The target is bacterial putidaredoxin.

Target sequence: MSSIQINVTDRDGVRTEGVEWKDFESLMECLTRNKFPILATCGGNASCSTCHSYLDQKTFVKTGGTNEEEEDLLEMLDDTRHDNSRLTCQVEWSEDLDGAEIEIAPEW

Starting minibinder: PVDMVIEIIRENNGDPEEAMKEFIEVYRREKRELRANGASEEELERLKRSFKHAHKFLIRYVKENEDGEFLLRLLQ

Computed backbone of the complex, before any changes:
Amino acid sequence: MSSIQINVTDRDGVRTEGVEWKDFESLMECLTRNKFPILATCGGNASCSTCHSYLDQKTFVKTGGTNEEEEDLLEMLDDTRHDNSRLTCQVEWSEDLDGAEIEIAPEW
Amino acid sequence: PVDMVIEIIRENNGDPEEAMKEFIEVYRREKRELRANGASEEELERLKRSFKHAHKFLIRYVKENEDGEFLLRLLQ
């Protein structure tokens, strides 16, 4: 079992450093386990928008960018969507993502 | 569009995960049908805006589902 550390900025602008992200969980699951204010209702199927976040550009590129199913939801979030938006349920753990900066997006 | 979301919630027995799954599947299907019929970008944008409004309503339902009273407020 492996883990990496990431940095999370919540909707109030409060940055928490060194959040542990374990290799058995998605980014959404990591954020939920660490009590960040996202709803993880979709079970990782890209069927909800409650986990919408911004990844730093380097991390966004390393994850491969958005997938097609995720894009259908993100287009409904166009008021808050940025080029570096992802649904965190779609972001898989990778050792390469150590040190990632994650910003939880505003609610609609 | 809000009526559609209420029906989706009811058809899934109030289950927020299943309602979310059905909601996005309905959007994808309607978008596919419009494109198959030669819809303009403006028609697709109107579909998106309609579903965007309904989606905000669904998310509010999901957030408030834990207390069990959101649906009752809808009917007022």
């Amino acid at each position: 079992m492996s883990s990496i550390q990431i940095n999370v900025t919540d909707r109030d602008g409060v940055r928490t450093e060194g959040v542990e992200w374990k290799d058995f969980e998605s980014l959404m699951e990591c954020l939920t386990r660490n009590k960040f204010p996202i709803l993880a209702t979709c079970g990782g199927n890209a069927s909800c928008s409650t986990c919408h976040s911004y990844l730093d550009q380097k991390t966004f590129v390393k994850t491969g960018g958005t997938n097609e199913e995720e894009e259908d939801l993100l287009e409904m979030l166009d008021d808050t969507r940025h080029d570096n938006s992802r649904l965190t349920c779609q972001v898989e753990w990778s050792e390469d993502l150590d040190g990632a900066e994650i910003e939880i997006a505003p609610e609609w | 569009p809000v009526d559609m979301v209420i029906e989706i919630i009811r058809e899934n027995n109030g289950d927020p995960e299943e309602a979310m799954k059905e909601f996005i599947e309905v959007y994808r299907r309607e978008k596919r049908e419009l494109r198959a019929n030669g819809a303009s970008e403006e028609e697709l944008e109107r579909l998106k805006r309609s579903f965007k409004h309904a989606h905000k309503f669904l998310i509010r339902y999901v957030k408030e589902n834990e207390d069990g009273e959101f649906l009752l407020r809808l009917l007022q």

Every structure and outcome here is a computer prediction, not a laboratory measurement.

The first mutant is Glu17Ser/Met20Gln/Arg28Asn/Lys52Leu. In the starting binder, Glu17 and Met20 lie against the target's Thr41 loop, Arg28 forms a salt bridge with target Asp72, and Lys52 pairs with target Asp78 and Asp79. These swaps are predicted to hinder binding. Ser17, Gln20 and Asn28 all find hydrogen bonds, but the salt bridges from positions 28 and 52 vanish, probably a poor trade against such an acidic surface. The starting design remains the current lead.

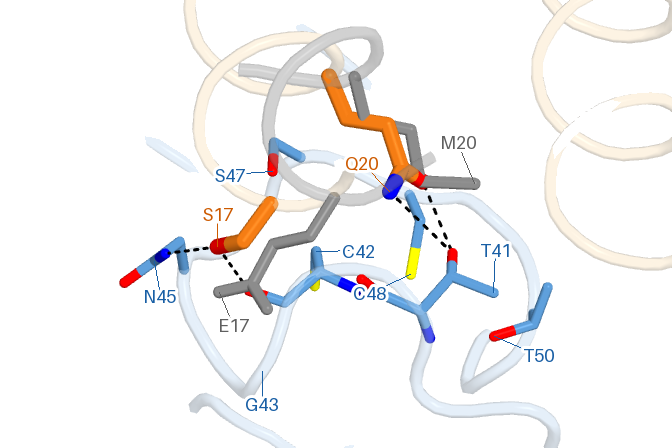
Met20Gln and Glu17Ser near target Thr41, Cys42 and Asn45, with old side chains gray, new ones orange and target residues blue. Only one of the repeated predictions is pictured each time, with dashes for its possible hydrogen bonds; some don't hold up in repeat predictions, and the text doesn't count them.

Met20Leu/Ile24Arg/Tyr27Lys/Lys48Asn replaces side chains that touch, respectively, target Cys48, Leu73, Met76 and Asp78, among others. With these swaps, predicted affinity falls sharply. No reliable bound arrangement emerges, so there are no new contacts to explain the loss.

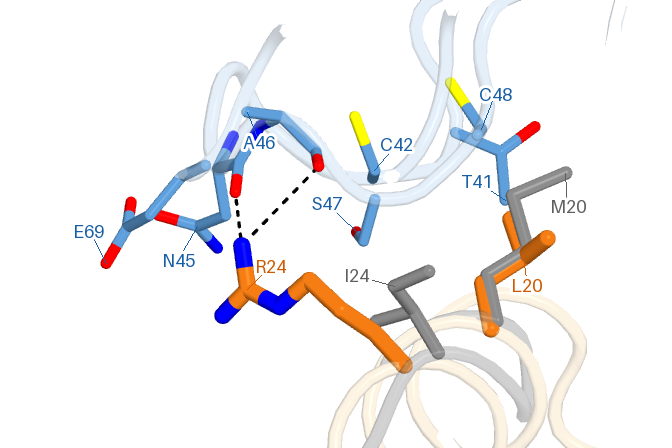
Ile24Arg and Met20Leu, shown with target Ser47, Cys48 and Glu69.

Ile24Met alters a residue on the binder's second helix that rests on target Ser47, Asp72 and Leu73. Modelled affinity improves over the current lead, and the swap is kept. Methionine retains those neighbors and also reaches target Met76, suggesting that a longer, flexible hydrophobic chain fills this space better. Elsewhere, binder Glu66 gains a hydrogen bond to target Thr41.

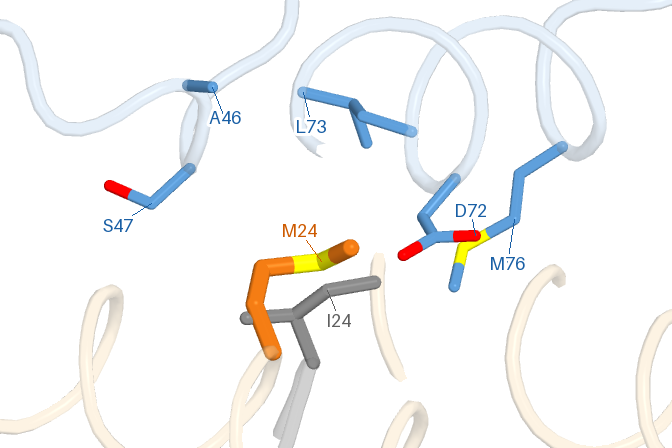
Ile24Met among target Ser47, Asp72, Leu73 and Met76.

On the binder's third helix, Ile59Met changes a side chain lying against target Cys48 and Trp108. This mutant's computed affinity is similar to the current lead's, so it is set aside. Methionine keeps the Trp108 contact, and one hydrophobic residue apparently stands in for the other.

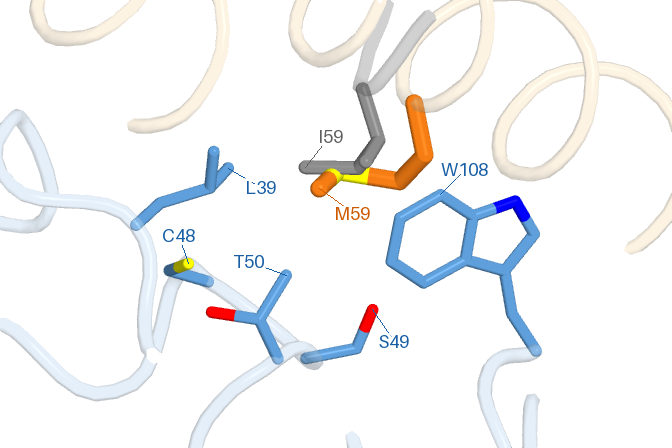
Ile59Met near target Cys48 and Trp108.

Next comes Arg28Leu/Glu66Asn. Binder Arg28 pairs with target Asp72 and hydrogen-bonds to the backbone of target Glu69, while binder Glu66 hydrogen-bonds to target Ala40 and Thr41. The pair is expected to hinder binding severely. Leu28 merely leans on Asp72, Asn66 only grazes the target, and binder Tyr27 loses hold of target Glu75. Lost polar contacts at either site could be responsible.

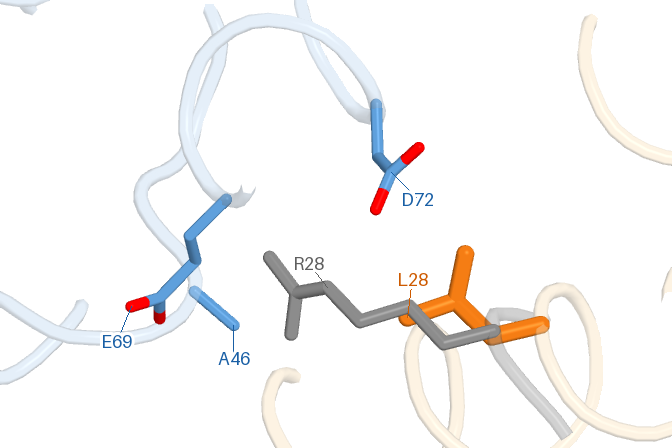
Arg28Leu beside target Glu69 and Asp72.

Glu17Ser/Met20Tyr acts where binder Glu17 touches target Gly43 and binder Met20 meets target Cys42, Ser47 and Cys48. With both swaps made, predicted affinity slips. Ser17 hydrogen-bonds to the backbone of target Thr41, and Tyr20 to target Ser49, but binder Phe23 and Tyr27 lose contacts along the target's helix. The bulky ring may nudge the binder out of position.

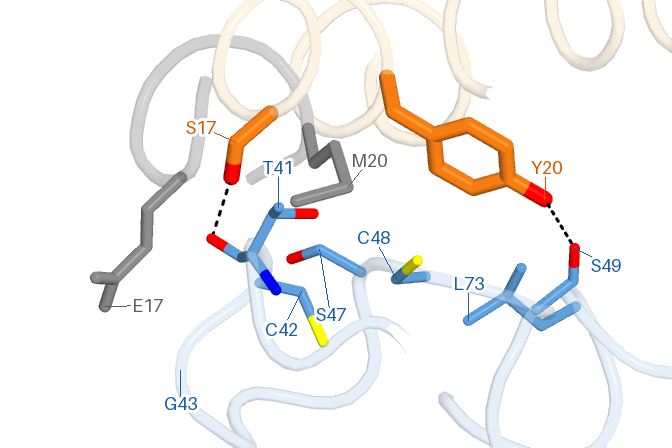
Met20Tyr and Glu17Ser with target Thr41, Ser49 and Leu73.

Met20Leu/Val62Asn changes the same loop-facing methionine and a valine that rests on target Leu39. Computed affinity is diminished relative to the current lead. Leu20 keeps methionine's contacts and adds target Thr41, whereas Asn62 leaves Leu39 and only brushes Thr41. Losing the valine's hydrophobic contact seems the likelier cause.

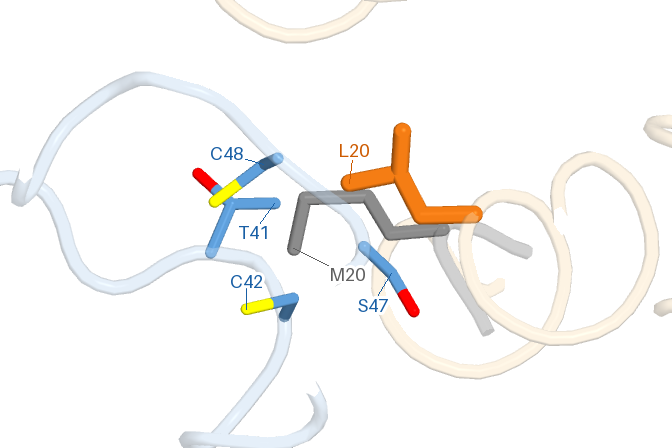
Met20Leu against target Thr41, Cys42, Ser47 and Cys48.

Tyr27Thr/Lys52Arg replaces a ring spanning target Asp72, Glu75 and Met76, and the lysine paired with target Asp78 and Asp79. This mutant's predicted affinity is far lower than the current lead's. Thr27 reaches only Met76, and Arg52 bonds to the backbone of Glu75 but forms neither salt bridge. Both losses may matter: keeping a charge does not guarantee keeping its partners.

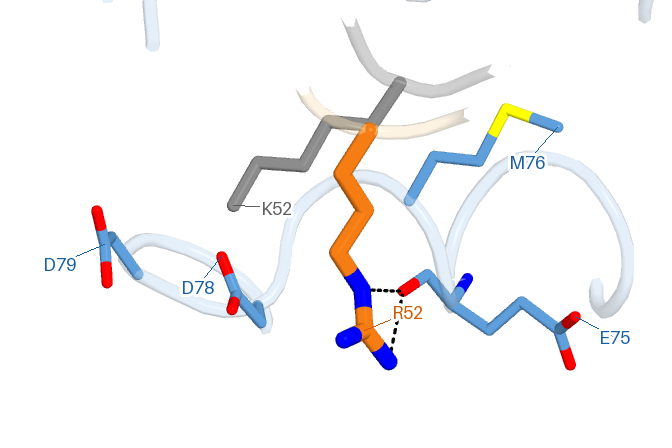
Lys52Arg near target Glu75, Met76, Asp78 and Asp79.

Lys48Arg/Lys56Arg exchanges two lysines on the binder's third helix. Lys48 touches target Glu75 and pairs with target Asp78, while Lys56 hardly reaches target Trp108. Together, the swaps are predicted to help binding, and both join the current lead. Arg48 keeps its salt bridge and adds a hydrogen bond to the Glu75 backbone, and Arg56 pairs with target Asp79. Binder His55 also gains a bond to the backbone of target Ser47. Arginine's reach and extra hydrogen-bond donors probably suit this acidic patch, though neither swap can be credited alone.

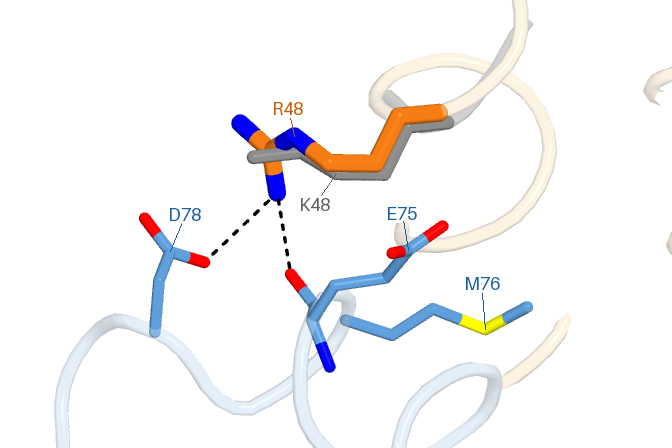
Lys48Arg beside target Glu75, Met76 and Asp78.

Arg28Trp alone replaces the arginine that holds target Glu69 and Asp72. With this swap, modelled affinity drops steeply. Tryptophan touches both and even hydrogen-bonds to Asp72, but the salt bridge is gone, and binder Tyr27 and Phe51 lose target Glu75 and Met76, respectively. Bulk appears to be no substitute for positive charge here.

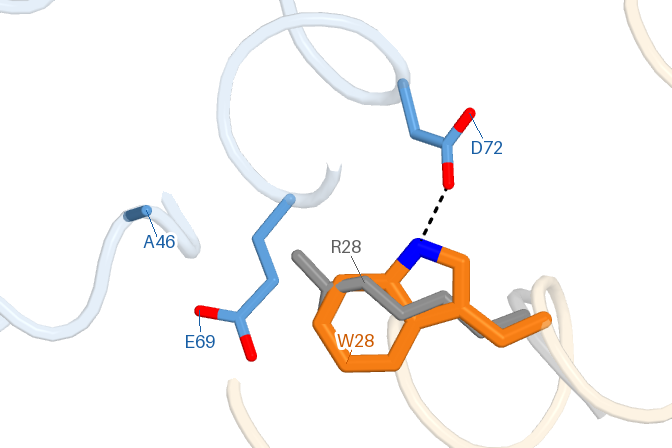
Arg28Trp with target Ala46, Glu69 and Asp72.

Met20Leu/Lys63Arg involves the methionine on target Ser47 and Cys48 and a lysine that touches target Leu39 and pairs with target Glu107. Predicted affinity is retained, and the current lead stays. Leu20 adds target Cys42 and Arg63 reproduces the lysine's contacts, so both swaps seem to preserve the chemistry that matters.

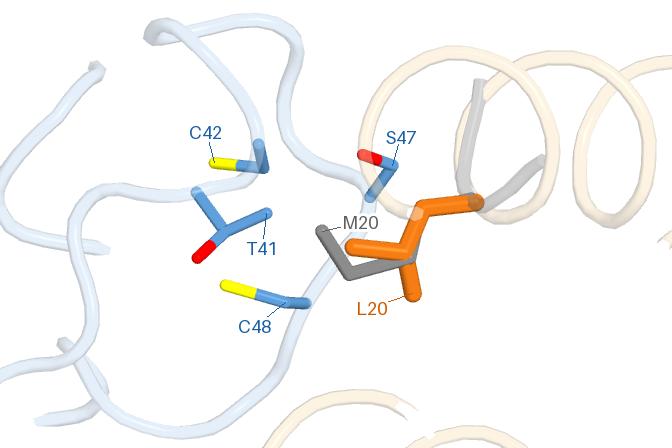
Met20Leu near target Cys42, Ser47 and Cys48.

Met20Leu/Lys21Glu combines that leucine with a charge reversal at binder Lys21, which touches target Asn45. The mutant's expected affinity is similar to the current lead's, and it is not kept. Leu20 holds target Ser47 and Cys48, while Glu21 adds a hydrogen bond to Asn45. Charge may matter little opposite this neutral partner.

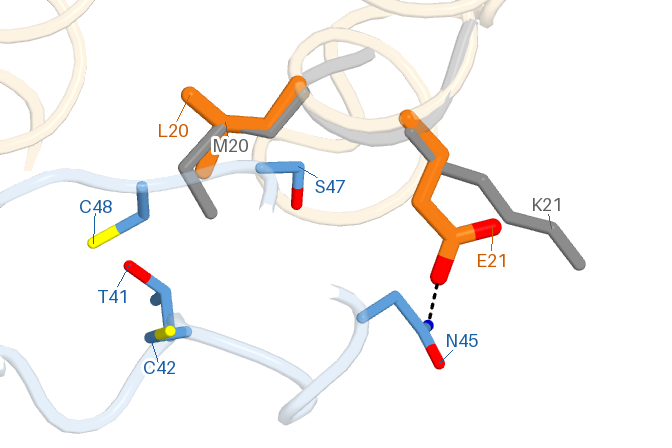
Met20Leu and Lys21Glu with target Asn45, Ser47 and Cys48.

Ile59Met/Asn65Gly changes the isoleucine on target Cys48 and Trp108, plus an asparagine with no lasting target contact. The combination is predicted to be binding-neutral and is left behind. Met59 keeps Cys48 but not Trp108, and Gly65 stays out of the interface, again suggesting some tolerance at position 59.

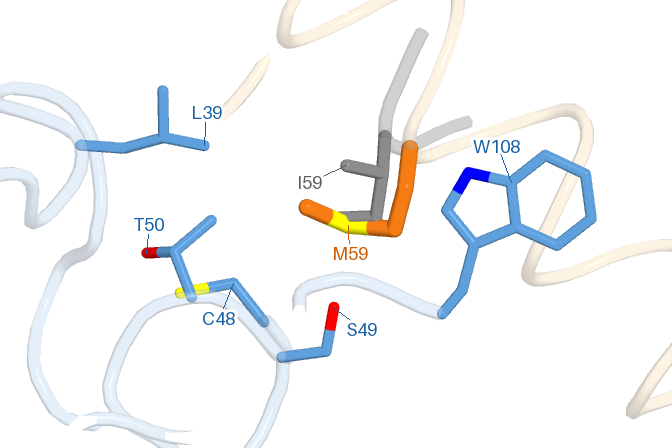
Ile59Met among target Leu39, Cys48 and Trp108.

In Val2Gly/Met20Leu/Ile59Met/Arg60Leu, the outgoing Met20 and Ile59 both touch target Cys48, while binder Val2 and Arg60 have no consistent target partner. With all four made, computed affinity climbs, and this mutant becomes the current lead. Leu20 lies on target Cys42, Ser47 and Cys48, Met59 touches Cys48, and the other two remain disengaged. These contacts do not explain the gain, since both interface swaps have already appeared in neutral mutants.

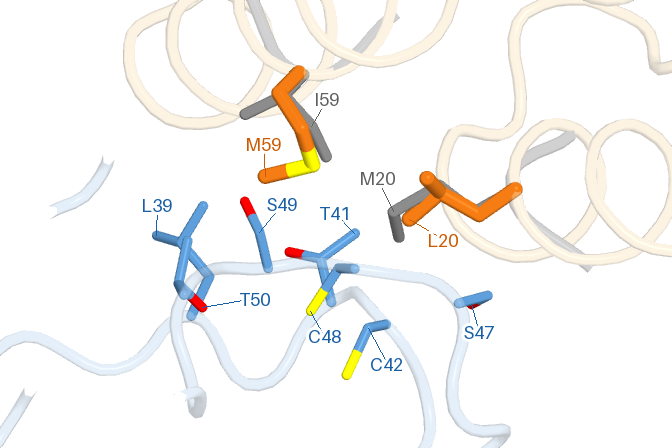
Met20Leu and Ile59Met around target Cys42, Ser47 and Cys48.

Met24Leu/Lys52His/Lys63Thr/Glu66Lys alters the methionine reaching target Leu73 and Met76, the lysines paired with target Asp78, Asp79 and Glu107, and the glutamate bonded to target Thr41. Predicted affinity is greatly diminished versus the current lead. Leu24 misses Leu73 and Met76, His52 and Thr63 form no salt bridges, and Lys66 just skims target Leu39. The damage is plausibly shared among several sites.

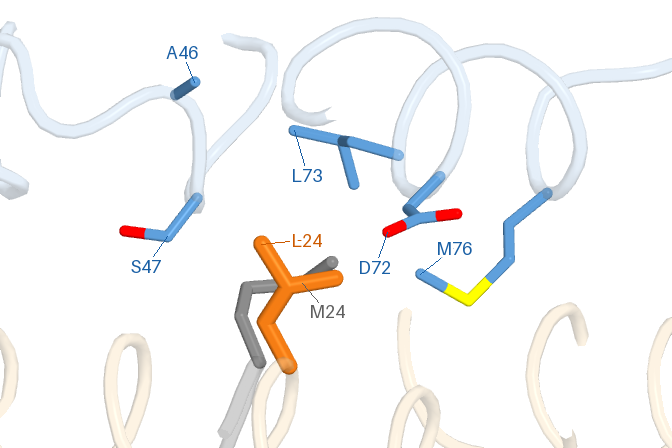
Met24Leu with target Ser47, Asp72, Leu73 and Met76.

Glu17Arg/Arg48Asn replaces a glutamate resting on target Cys42 and Gly43, and the arginine linking target Glu75 and Asp78. This mutant's modelled affinity is lower than the current lead's. Arg17 hydrogen-bonds to the backbone of target Thr41 and Asn48 bonds to Glu75, but these probably fail to repay the salt bridge lost between position 48 and Asp78.

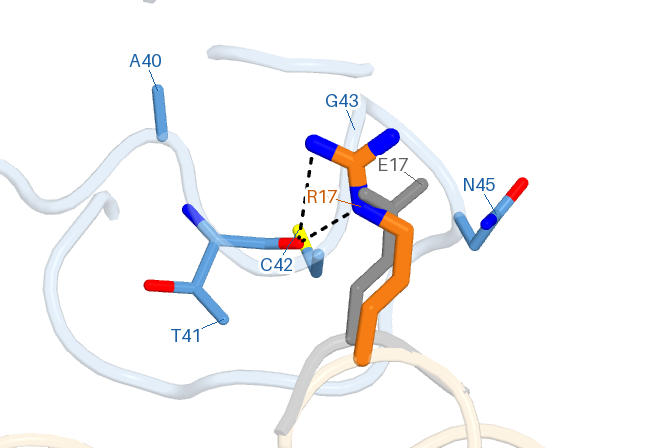
Glu17Arg beside target Thr41, Cys42 and Gly43.

Arg48Phe changes only that arginine, with its bond to the target's Glu75 backbone and its bridge to Asp78. The swap is predicted to hinder binding badly. Phenylalanine settles against target Glu75 and Met76 but can make neither polar interaction, and binder Lys52 also loses its bridge to target Asp79. As with asparagine, the likely problem is a neutral residue facing an acidic patch.

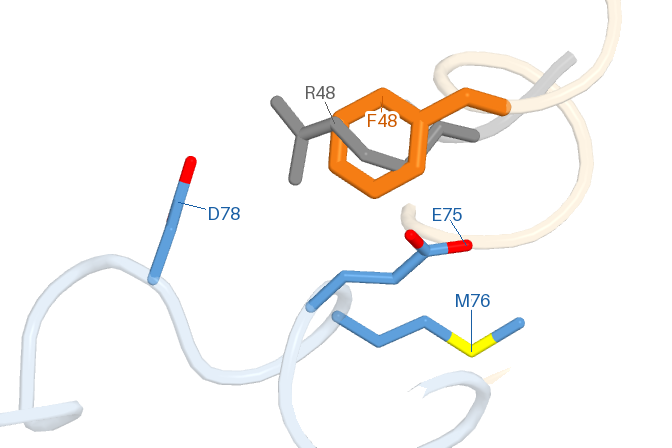
Arg48Phe near target Glu75, Met76 and Asp78.

The best design overall carries Val2Gly/Met20Leu/Ile24Met/Lys48Arg/Lys56Arg/Ile59Met/Arg60Leu. It is predicted to bind far better than the starting binder, with a confidently modelled interface.

Final sequence: PGDMVIEIIRENNGDPEEALKEFMEVYRREKRELRANGASEEELERLRRSFKHAHRFLMLYVKENEDGEFLLRLLQ

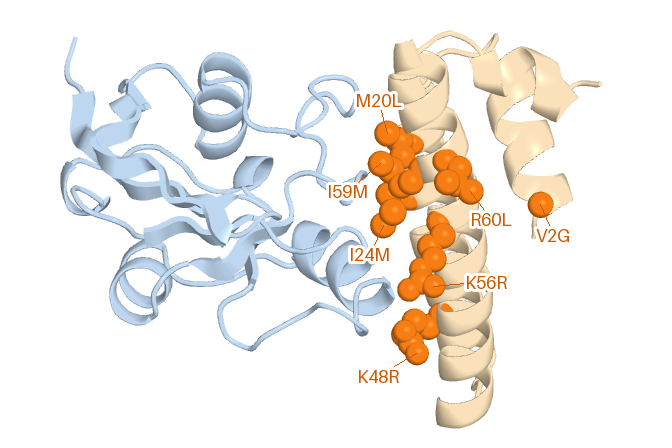
The final complex, with the target pale blue, the binder pale orange and side chains that differ from the start as orange spheres.

Against putidaredoxin, the predictions favor positive side chains facing the target's acidic stretch from Glu69 to Asp79. Binder Arg28 and Arg48 have the clearest support, since replacing either alone with an aromatic residue sharply lowers predicted affinity. Binder Lys31, Lys52 and Arg56 extend that network, and either lysine or arginine at 63 pairs with target Glu107.

The predictions also favor hydrophobic cover for target Leu73 and Met76. Methionine at binder position 24 reaches both, joined around Met76 by binder Phe23, Tyr27, Phe51 and His55. Against the target's Cys48 loop, medium-sized nonpolar residues fit: leucine or methionine at binder position 20, and isoleucine or methionine at 59. Binder Val62 and Glu66, near target Leu39 and Thr41, look worth keeping, as do binder Tyr27 and Lys52, although these are only ever changed alongside other residues.

The predictions argue against neutralizing the salt-bridging residues, shortening side chains that reach the target's helix, and counting on new hydrogen bonds to make up for lost charge pairs or packing.